Client: The target is the Xcc1710-like domain-containing protein from a Rhodospirillaceae bacterium: MEITPLVPENRQIVQSYGIGRFKVSQIEYESSIIVLPLRTLSWAVKALNDINYQNLAPILEEDTKIDILLIGCGKSMQLLPRDFSERWRQNSVAVDVMDTGAACRTYNILSAEGRRVAAALIALD

The starting nanobody is: QVQLQESGGGLVQAGGSLRLSCAASGSDRRIDMMGWYRQAPGKQREFVAISLLLLTYSAGSVKGRFTISRDNAKNTVYLQMNSLEPEDTAVYYCNVDVRNREYWGQGTQVTVSA

This is the structural model for those sequences.
Amino acid sequence: MEITPLVPENRQIVQSYGIGRFKVSQIEYESSIIVLPLRTLSWAVKALNDINYQNLAPILEEDTKIDILLIGCGKSMQLLPRDFSERWRQNSVAVDVMDTGAACRTYNILSAEGRRVAAALIALD
Amino acid sequence: QVQLQESGGGLVQAGGSLRLSCAASGSDRRIDMMGWYRQAPGKQREFVAISLLLLTYSAGSVKGRFTISRDNAKNTVYLQMNSLEPEDTAVYYCNVDVRNREYWGQGTQVTVSA
Repeated sequence: MEITPLVPENRQIVQSYGIGRFKVSQIEYESSIIVLPLRTLSWAVKALNDINYQNLAPILEEDTKIDILLIGCGKSMQLLPRDFSERWRQNSVAVDVMDTGAACRTYNILSAEGRRVAAALIALD
Repeated sequence: QVQLQESGGGLVQAGGSLRLSCAASGSDRRIDMMGWYRQAPGKQREFVAISLLLLTYSAGSVKGRFTISRDNAKNTVYLQMNSLEPEDTAVYYCNVDVRNREYWGQGTQVTVSA
């Protein structure tokens, strides 16, 4: 008997990233993206300072309740304002920020562990 | 170039404890992600625990028994392993992400005897 938990068929997997681009579950994107548990969206955000609740609305609107939001901030590690993280925590979403490559790899790890994770990934320039 | 040095492995009886350490050198900035994976003979490498900037996560199979922590001043990550079981026997690997690059240690053997 296999002990490994079942992973939904349409669970997203970040396969590669590069300058201005990502490949997620065989689909290529030439922009920043939001990777949700079961789908991926193009995202107009190009810098951490441009992030707001409106452009992250899919995280709260997703049918699958998101518990964890990873923010890939591009090449440079930056900190989010304290108010921002607190507002997300009030919706029971834990938020962390890291460079985009780390966010890609961490998303795959947590998704494979069956966590309800999303990644908002700013493309590398 | 980032280099990783694991330590703390060894032989321990079931129910015992070990603390693994991994010191990262060659980086002049905070490391984005530090973590531990393990590989038992004949099995695929599996996730054990990670420490992000603010949050930590561990695999369900070790939840409550293993605790990850880090010392950012030393760029060192620790894995406190309690209530060890023979099934925890594996080579444990340190893994870090910094500057959009992934680095792996050489591994340290943990052996848990019945």

Consultant: Every structure and every shift in binding here comes from prediction, not measurement.

Client: Numbering straight along each chain, what happens with the binder's Leu54 to Asp and Arg101 to Gly?

Consultant: The pair is predicted to weaken binding sharply. Leu54, in CDR2, rests against the target's Asp96. Aspartate keeps the backbone hydrogen bond there but brings negative charges together, a likely penalty. Gly101 loses only a faint contact with the target's Arg105, though glycine might also loosen CDR3. The starting design remains the current lead.

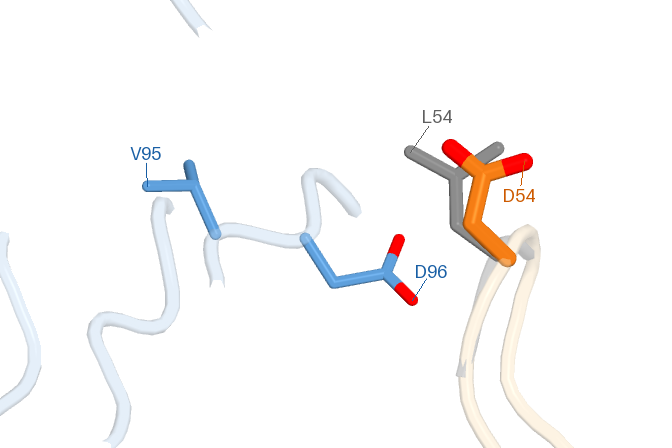
Leu54 to Asp beside the target's Val95 and Asp96, with the old side chain gray, the new one orange and target residues blue. The close-ups each come from a single predicted structure, whose polar contacts are dashed; only those that persist from model to model count as bonds in the text.

Client: What about Arg29 to Gln with Glu102 to Ile?

Consultant: Predicted binding hardly changes. In CDR1, Arg29 lies against the target's Met77, whereas glutamine just grazes Ser76. In CDR3, isoleucine takes over glutamate's contact with the target's Arg105, suggesting that a negative charge is optional there.

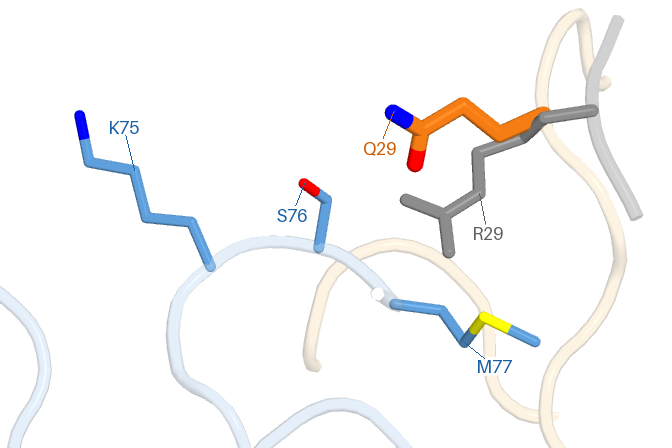
Arg29 to Gln near the target's Lys75, Ser76 and Met77.

Client: And Met33 to Ile with Glu102 to Asn?

Consultant: The modelled interaction stays about level. Met33 only brushes the target's Thr106, while isoleucine settles against Met98, and Asn102 still meets Arg105. The binder's Asp32 leaves Met98, however, and its Asn100 trades some contacts, so gains and losses may cancel.

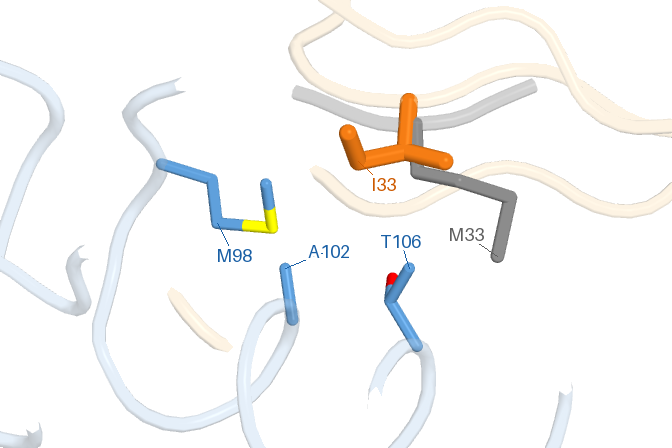
Met33 to Ile with the target's Met98, Ala102 and Thr106.

Client: How does Asn100 to His with Glu102 to Ala fare?

Consultant: The modelled interaction gets weaker. Asn100, in CDR3, hydrogen-bonds to the target's backbone at Gly74, Thr100 and Gly101, and uses its own backbone to bond with Tyr17 and Asp99. Histidine makes a rearranged network, without the bonds to Asp99 and Thr100, while Ala102 scarcely reaches Arg105. The ring may fit less well, but either replacement could be responsible.

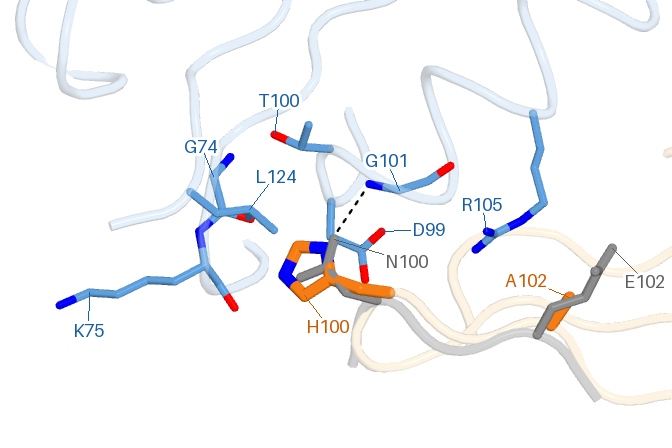
Asn100 to His and Glu102 to Ala near the target's Gly74, Asp99, Gly101 and Arg105.

Client: Suppose Leu55 to Ile is paired with Asn100 to Arg.

Consultant: That is predicted to weaken binding greatly. Ile55 keeps leucine's contact with the target's Ala94 and its backbone bond to Asp96. Arg100 loses the whole asparagine hydrogen-bond network and puts a positive charge near the target's Lys75, making it the likelier cause.

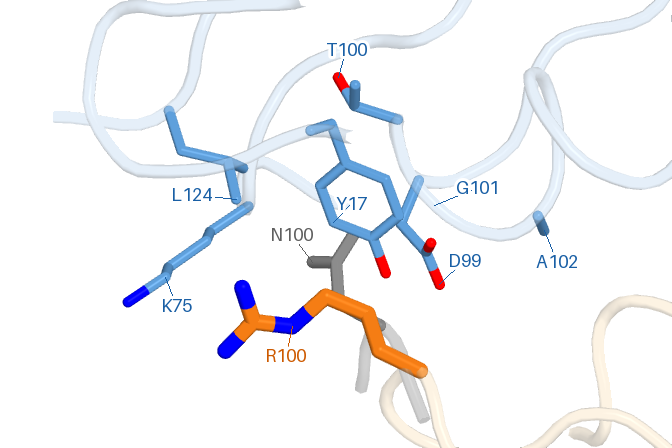
Asn100 to Arg among the target's Tyr17, Lys75, Asp99 and Leu124.

Client: What do Asp97 to Gln and Asn100 to Ser do?

Consultant: They are predicted to weaken binding. Gln97 turns a CDR3 salt bridge with the target's Arg105 into a hydrogen bond. Ser100 bonds to the target's Asp99 but seems too short to reach the backbone groups that asparagine engages.

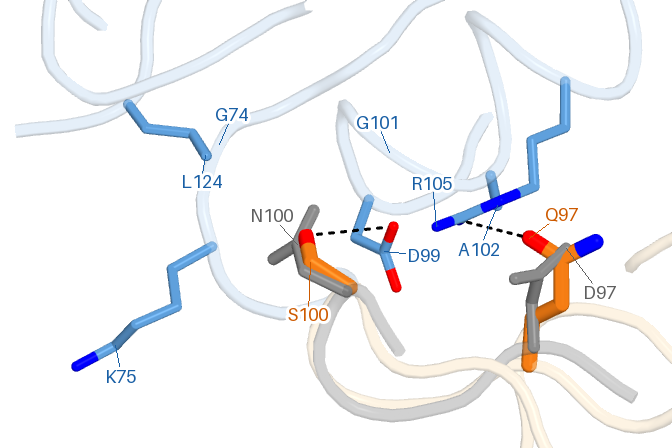
Asn100 to Ser and Asp97 to Gln near the target's Gly74, Asp99, Gly101 and Arg105.

Client: In CDR2, what about Leu52 to Asn with Leu53 to Phe?

Consultant: The modelled interaction weakens. Leu52 fits against the target's Asp96, Met98 and Thr106, and the polar asparagine retains only Met98. Phe53 keeps the target's Met77 and adds Leu79, so the poorer fit at position 52 is the more plausible explanation.

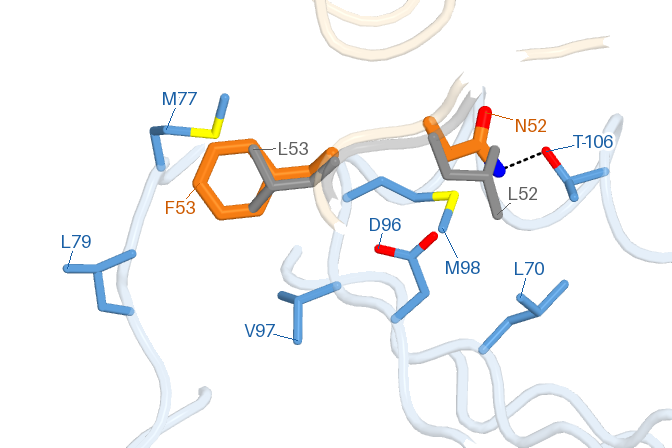
Leu52 to Asn and Leu53 to Phe with the target's Met77, Leu79, Asp96, Met98 and Thr106.

Client: And Tyr57 to Lys with Ser58 to Ile?

Consultant: This mutant is predicted to weaken binding severely, and it has no reliable modelled position on the target. In the current lead, Tyr57 sits against the target's Ile68, Leu110 and Arg115, and the backbone of Ser58 bonds to Arg115. Lysine would plausibly suit that greasy, positively edged patch poorly, but the new contacts are unknown.

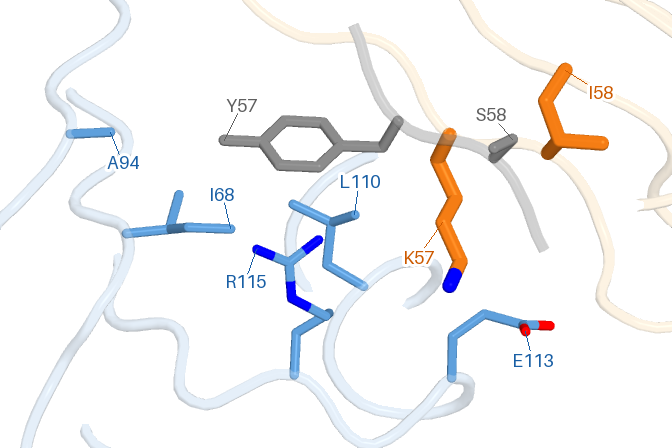
Tyr57 to Lys and Ser58 to Ile by the target's Ile68, Leu110 and Arg115.

Client: What comes of Leu55 to Phe with Asp97 to Leu?

Consultant: Binding is predicted to stay much the same. Phe55 preserves the contacts with the target's Ala94 and Asp96. Leu97 gives up the salt bridge but still lies against Ala102 and Arg105, so that charge pair appears dispensable, at least in this combination.

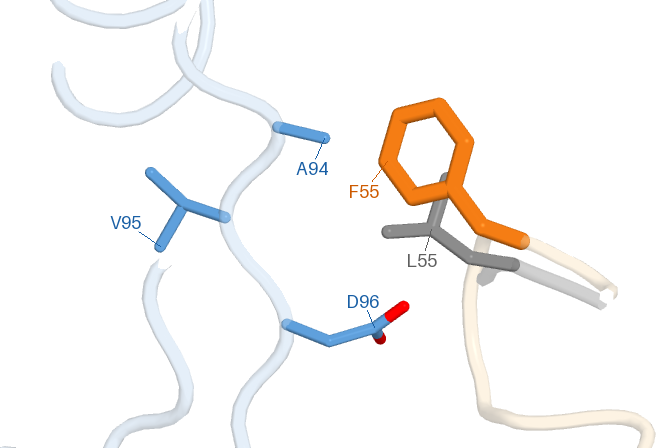
Leu55 to Phe beside the target's Ala94, Val95 and Asp96.

Client: How about Leu53 to Lys with Tyr57 to Arg?

Consultant: The modelled interaction gets far weaker, with no trustworthy placement of the binder. Both replacements put charge where the current lead meets hydrophobic target residues: Met77 for position 53, Ile68 and Leu110 for position 57. Repulsion from the target's Arg115 may add to the cost.

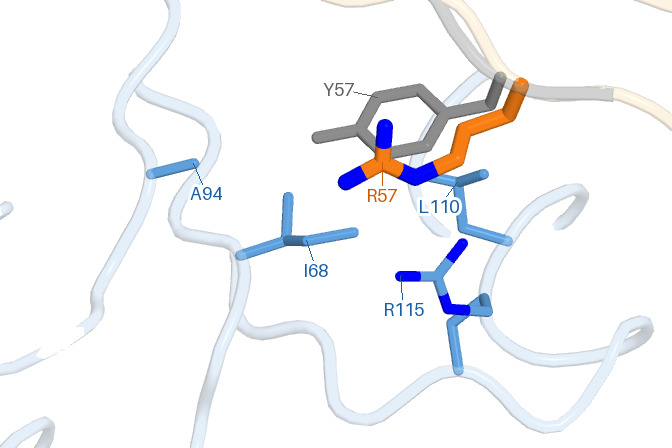
Tyr57 to Arg near the target's Ile68, Leu110 and Arg115.

Client: What about Leu54 to Ile with Arg101 to Leu?

Consultant: There is essentially no predicted change. Ile54 rests against the target's Asp96 and keeps the backbone bond, while Leu101 skims Arg105 as arginine does. This fits the idea that the earlier Asp54 suffers from its charge, though it does not clear Gly101.

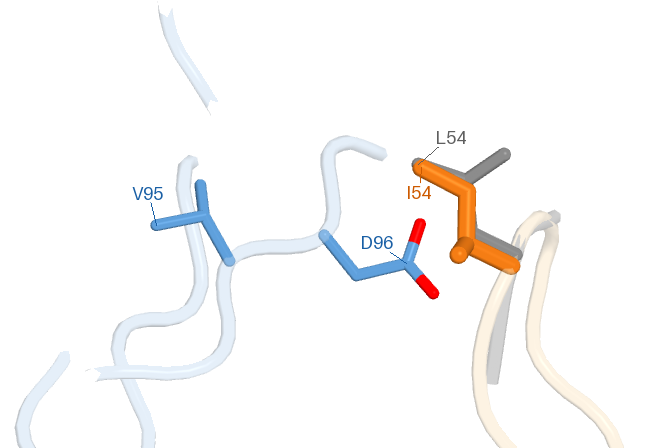
Leu54 to Ile beside the target's Val95 and Asp96.

Client: And Asp32 to Ser with Ser58 to Glu?

Consultant: Together they are predicted to strengthen binding. Asp32, in CDR1, touches the target's Met77 and Met98 but sits close to the like charge of Asp99. Serine keeps the Met98 contact and hydrogen-bonds to Asp99, plausibly relieving repulsion. Glu58 retains the backbone bond to the target's Arg115, and its share is unclear. Both carry forward into the current lead.

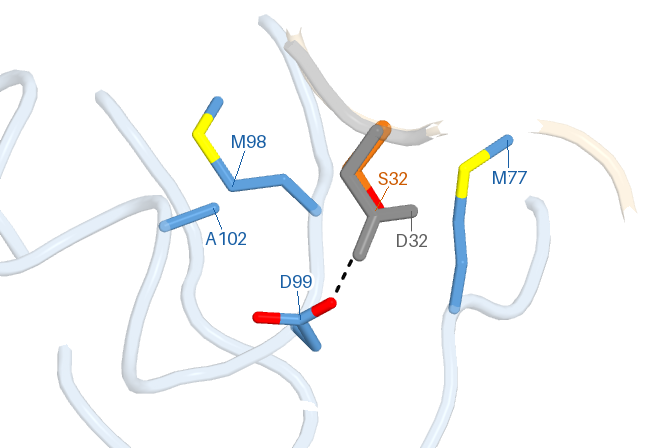
Asp32 to Ser with the target's Met77, Met98 and Asp99.

Client: On that background, what do Tyr57 to Phe and Arg99 to Gln do?

Consultant: The modelled interaction gets stronger. Phe57 meets the same target residues, Ile68, Leu110 and Arg115, and Gln99 keeps the backbone bond to the target's Asp99. The binder's Arg30 gains contact with Leu79. Dropping the hydroxyl may suit the hydrophobic patch, but such similar contacts explain little. This mutant becomes the current lead.

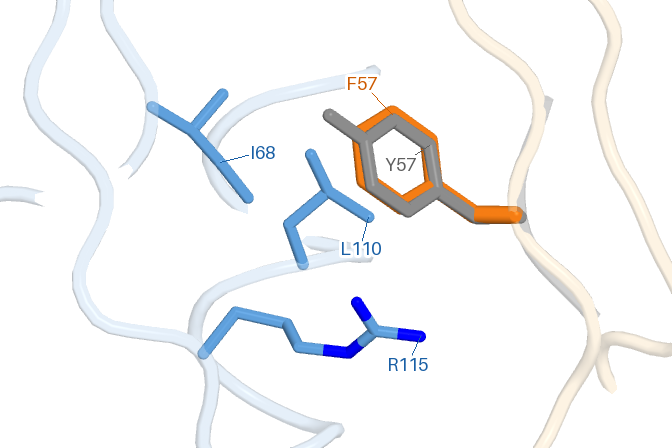
Tyr57 to Phe against the target's Ile68, Leu110 and Arg115.

Client: What happens with Leu52 to Phe and Asn100 to Tyr?

Consultant: They are predicted to weaken binding substantially. Phe52 keeps the target's Met98 and Thr106 but loses Asp96. Tyr100 leans on the target's Tyr17, Lys75 and Leu124 with none of asparagine's hydrogen bonds, and the binder's Gln99 loses its backbone bond too. Bulk apparently cannot substitute for that polar fit.

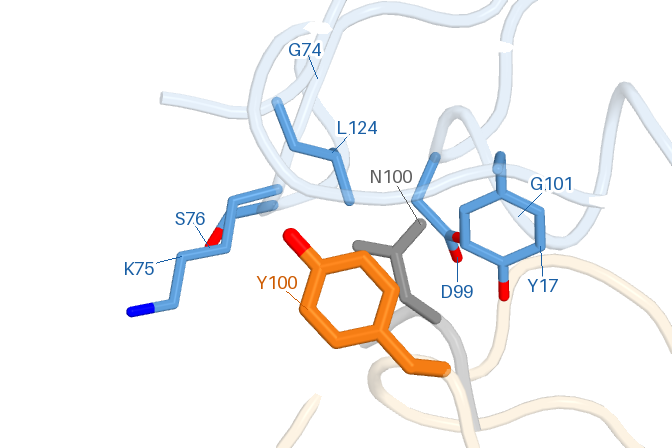
Asn100 to Tyr among the target's Tyr17, Lys75, Asp99 and Leu124.

Client: And Ile31 to Arg with Ser32 to Tyr?

Consultant: Predicted binding holds about steady. Neither new residue keeps a stable contact, so Ile31's light touch on the target's Met77 and Ser32's bonds to Asp99 disappear, while the binder's Met33 picks up Met98. The contacts do not explain this tolerance, but it suggests the serine bonds are not essential.

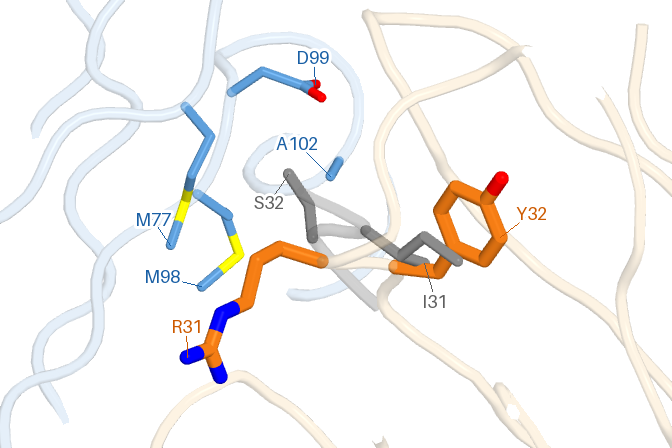
Ser32 to Tyr and Ile31 to Arg near the target's Met77, Met98 and Asp99.

Client: How does Leu53 to Tyr with Asp97 to Glu turn out?

Consultant: The modelled interaction is little altered. Tyr53 adds the target's Leu79 to leucine's contacts with Met77 and Asp96. Glu97 keeps the Arg105 salt bridge and bonds to the backbone of Ala102, but approaches the target's negative Asp99, which may offset the gains.

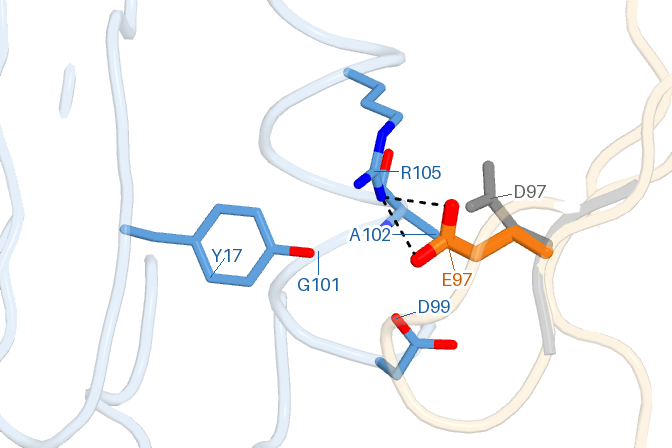
Asp97 to Glu near the target's Asp99, Ala102 and Arg105.

Client: What about Leu52 to Pro with Phe57 to Tyr?

Consultant: Weaker binding is predicted. Proline keeps the target's Asp96 and Met98 but no longer reaches Thr106, and it may constrain CDR2. The restored tyrosine meets Ile68 and Leu110 but loses Arg115. Either could contribute.

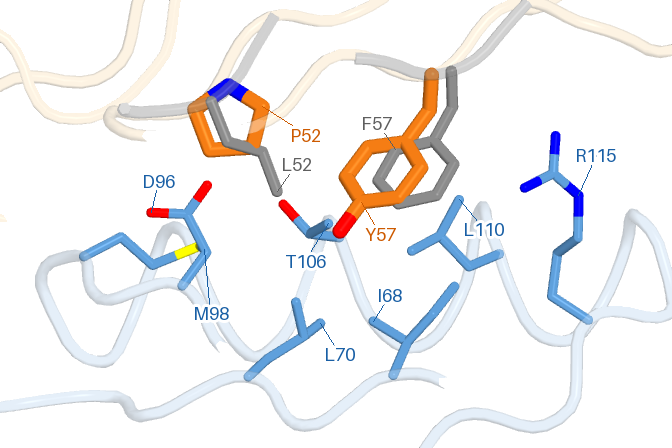
Phe57 to Tyr and Leu52 to Pro with the target's Ile68, Met98, Thr106, Leu110 and Arg115.

Client: And Ser32 to Arg with Leu55 to Gly?

Consultant: The modelled interaction gets much weaker. Arg32 exchanges serine's bonds to the target's Asp99 for a salt bridge with Asp96 and a bond to Val97's backbone. Gly55 loses leucine's hold on Ala94 and Asp96, and the binder's Arg30 and Leu52 shed contacts too. Glycine probably loosens CDR2, though arginine may also disturb it.

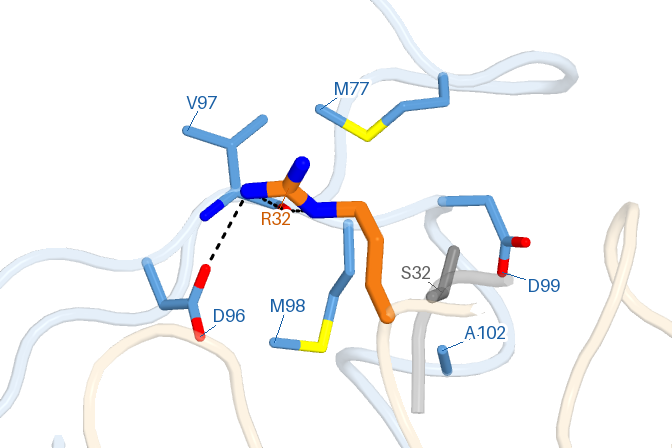
Ser32 to Arg among the target's Met77, Asp96, Val97 and Asp99.

Client: Which design comes out best overall?

Consultant: The one with Asp32 to Ser, Tyr57 to Phe, Ser58 to Glu and Arg99 to Gln. It is predicted to bind far more strongly than the start, with a confidently modelled interface: QVQLQESGGGLVQAGGSLRLSCAASGSDRRISMMGWYRQAPGKQREFVAISLLLLTFEAGSVKGRFTISRDNAKNTVYLQMNSLEPEDTAVYYCNVDVQNREYWGQGTQVTVSA

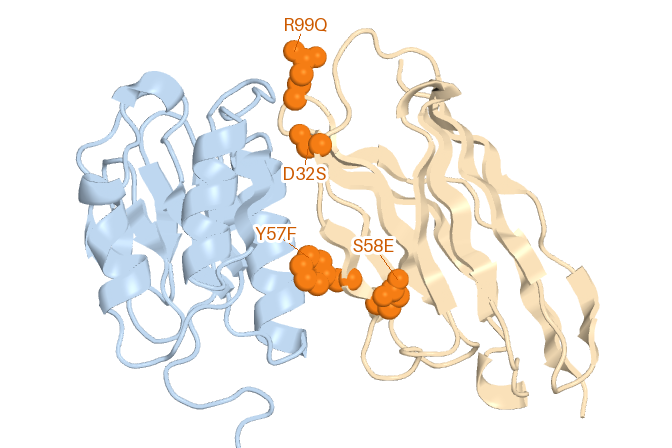
The final complex, with the target pale blue, the binder pale orange and side chains that differ from the start as orange spheres.

Client: So what does this target want from a binder?

Consultant: The predictions favor a largely hydrophobic CDR2 whose backbone bonds to the target's Asp96. That means leucine at binder position 52, nonpolar or aromatic side chains at 53 to 55, and phenylalanine at 57 against the target's Ile68, Leu110 and Arg115. In CDR3 they favor Asn100, whose compact amide bonds to the target's backbone; every mutant replacing it is predicted to bind more weakly. The framework's Phe47 and Gly60 also meet the target around Glu113, but go untested.

Near the target's Asp99, a neutral residue at binder position 32 looks preferable, while positions 97 and 102, facing Arg105, accept several chemistries. Since the replacements come in pairs, individual effects remain inferences. The pattern argues against negative charge beside the target's Asp96 or Asp99, positive charge at binder positions 57 and 100, and glycine at 55.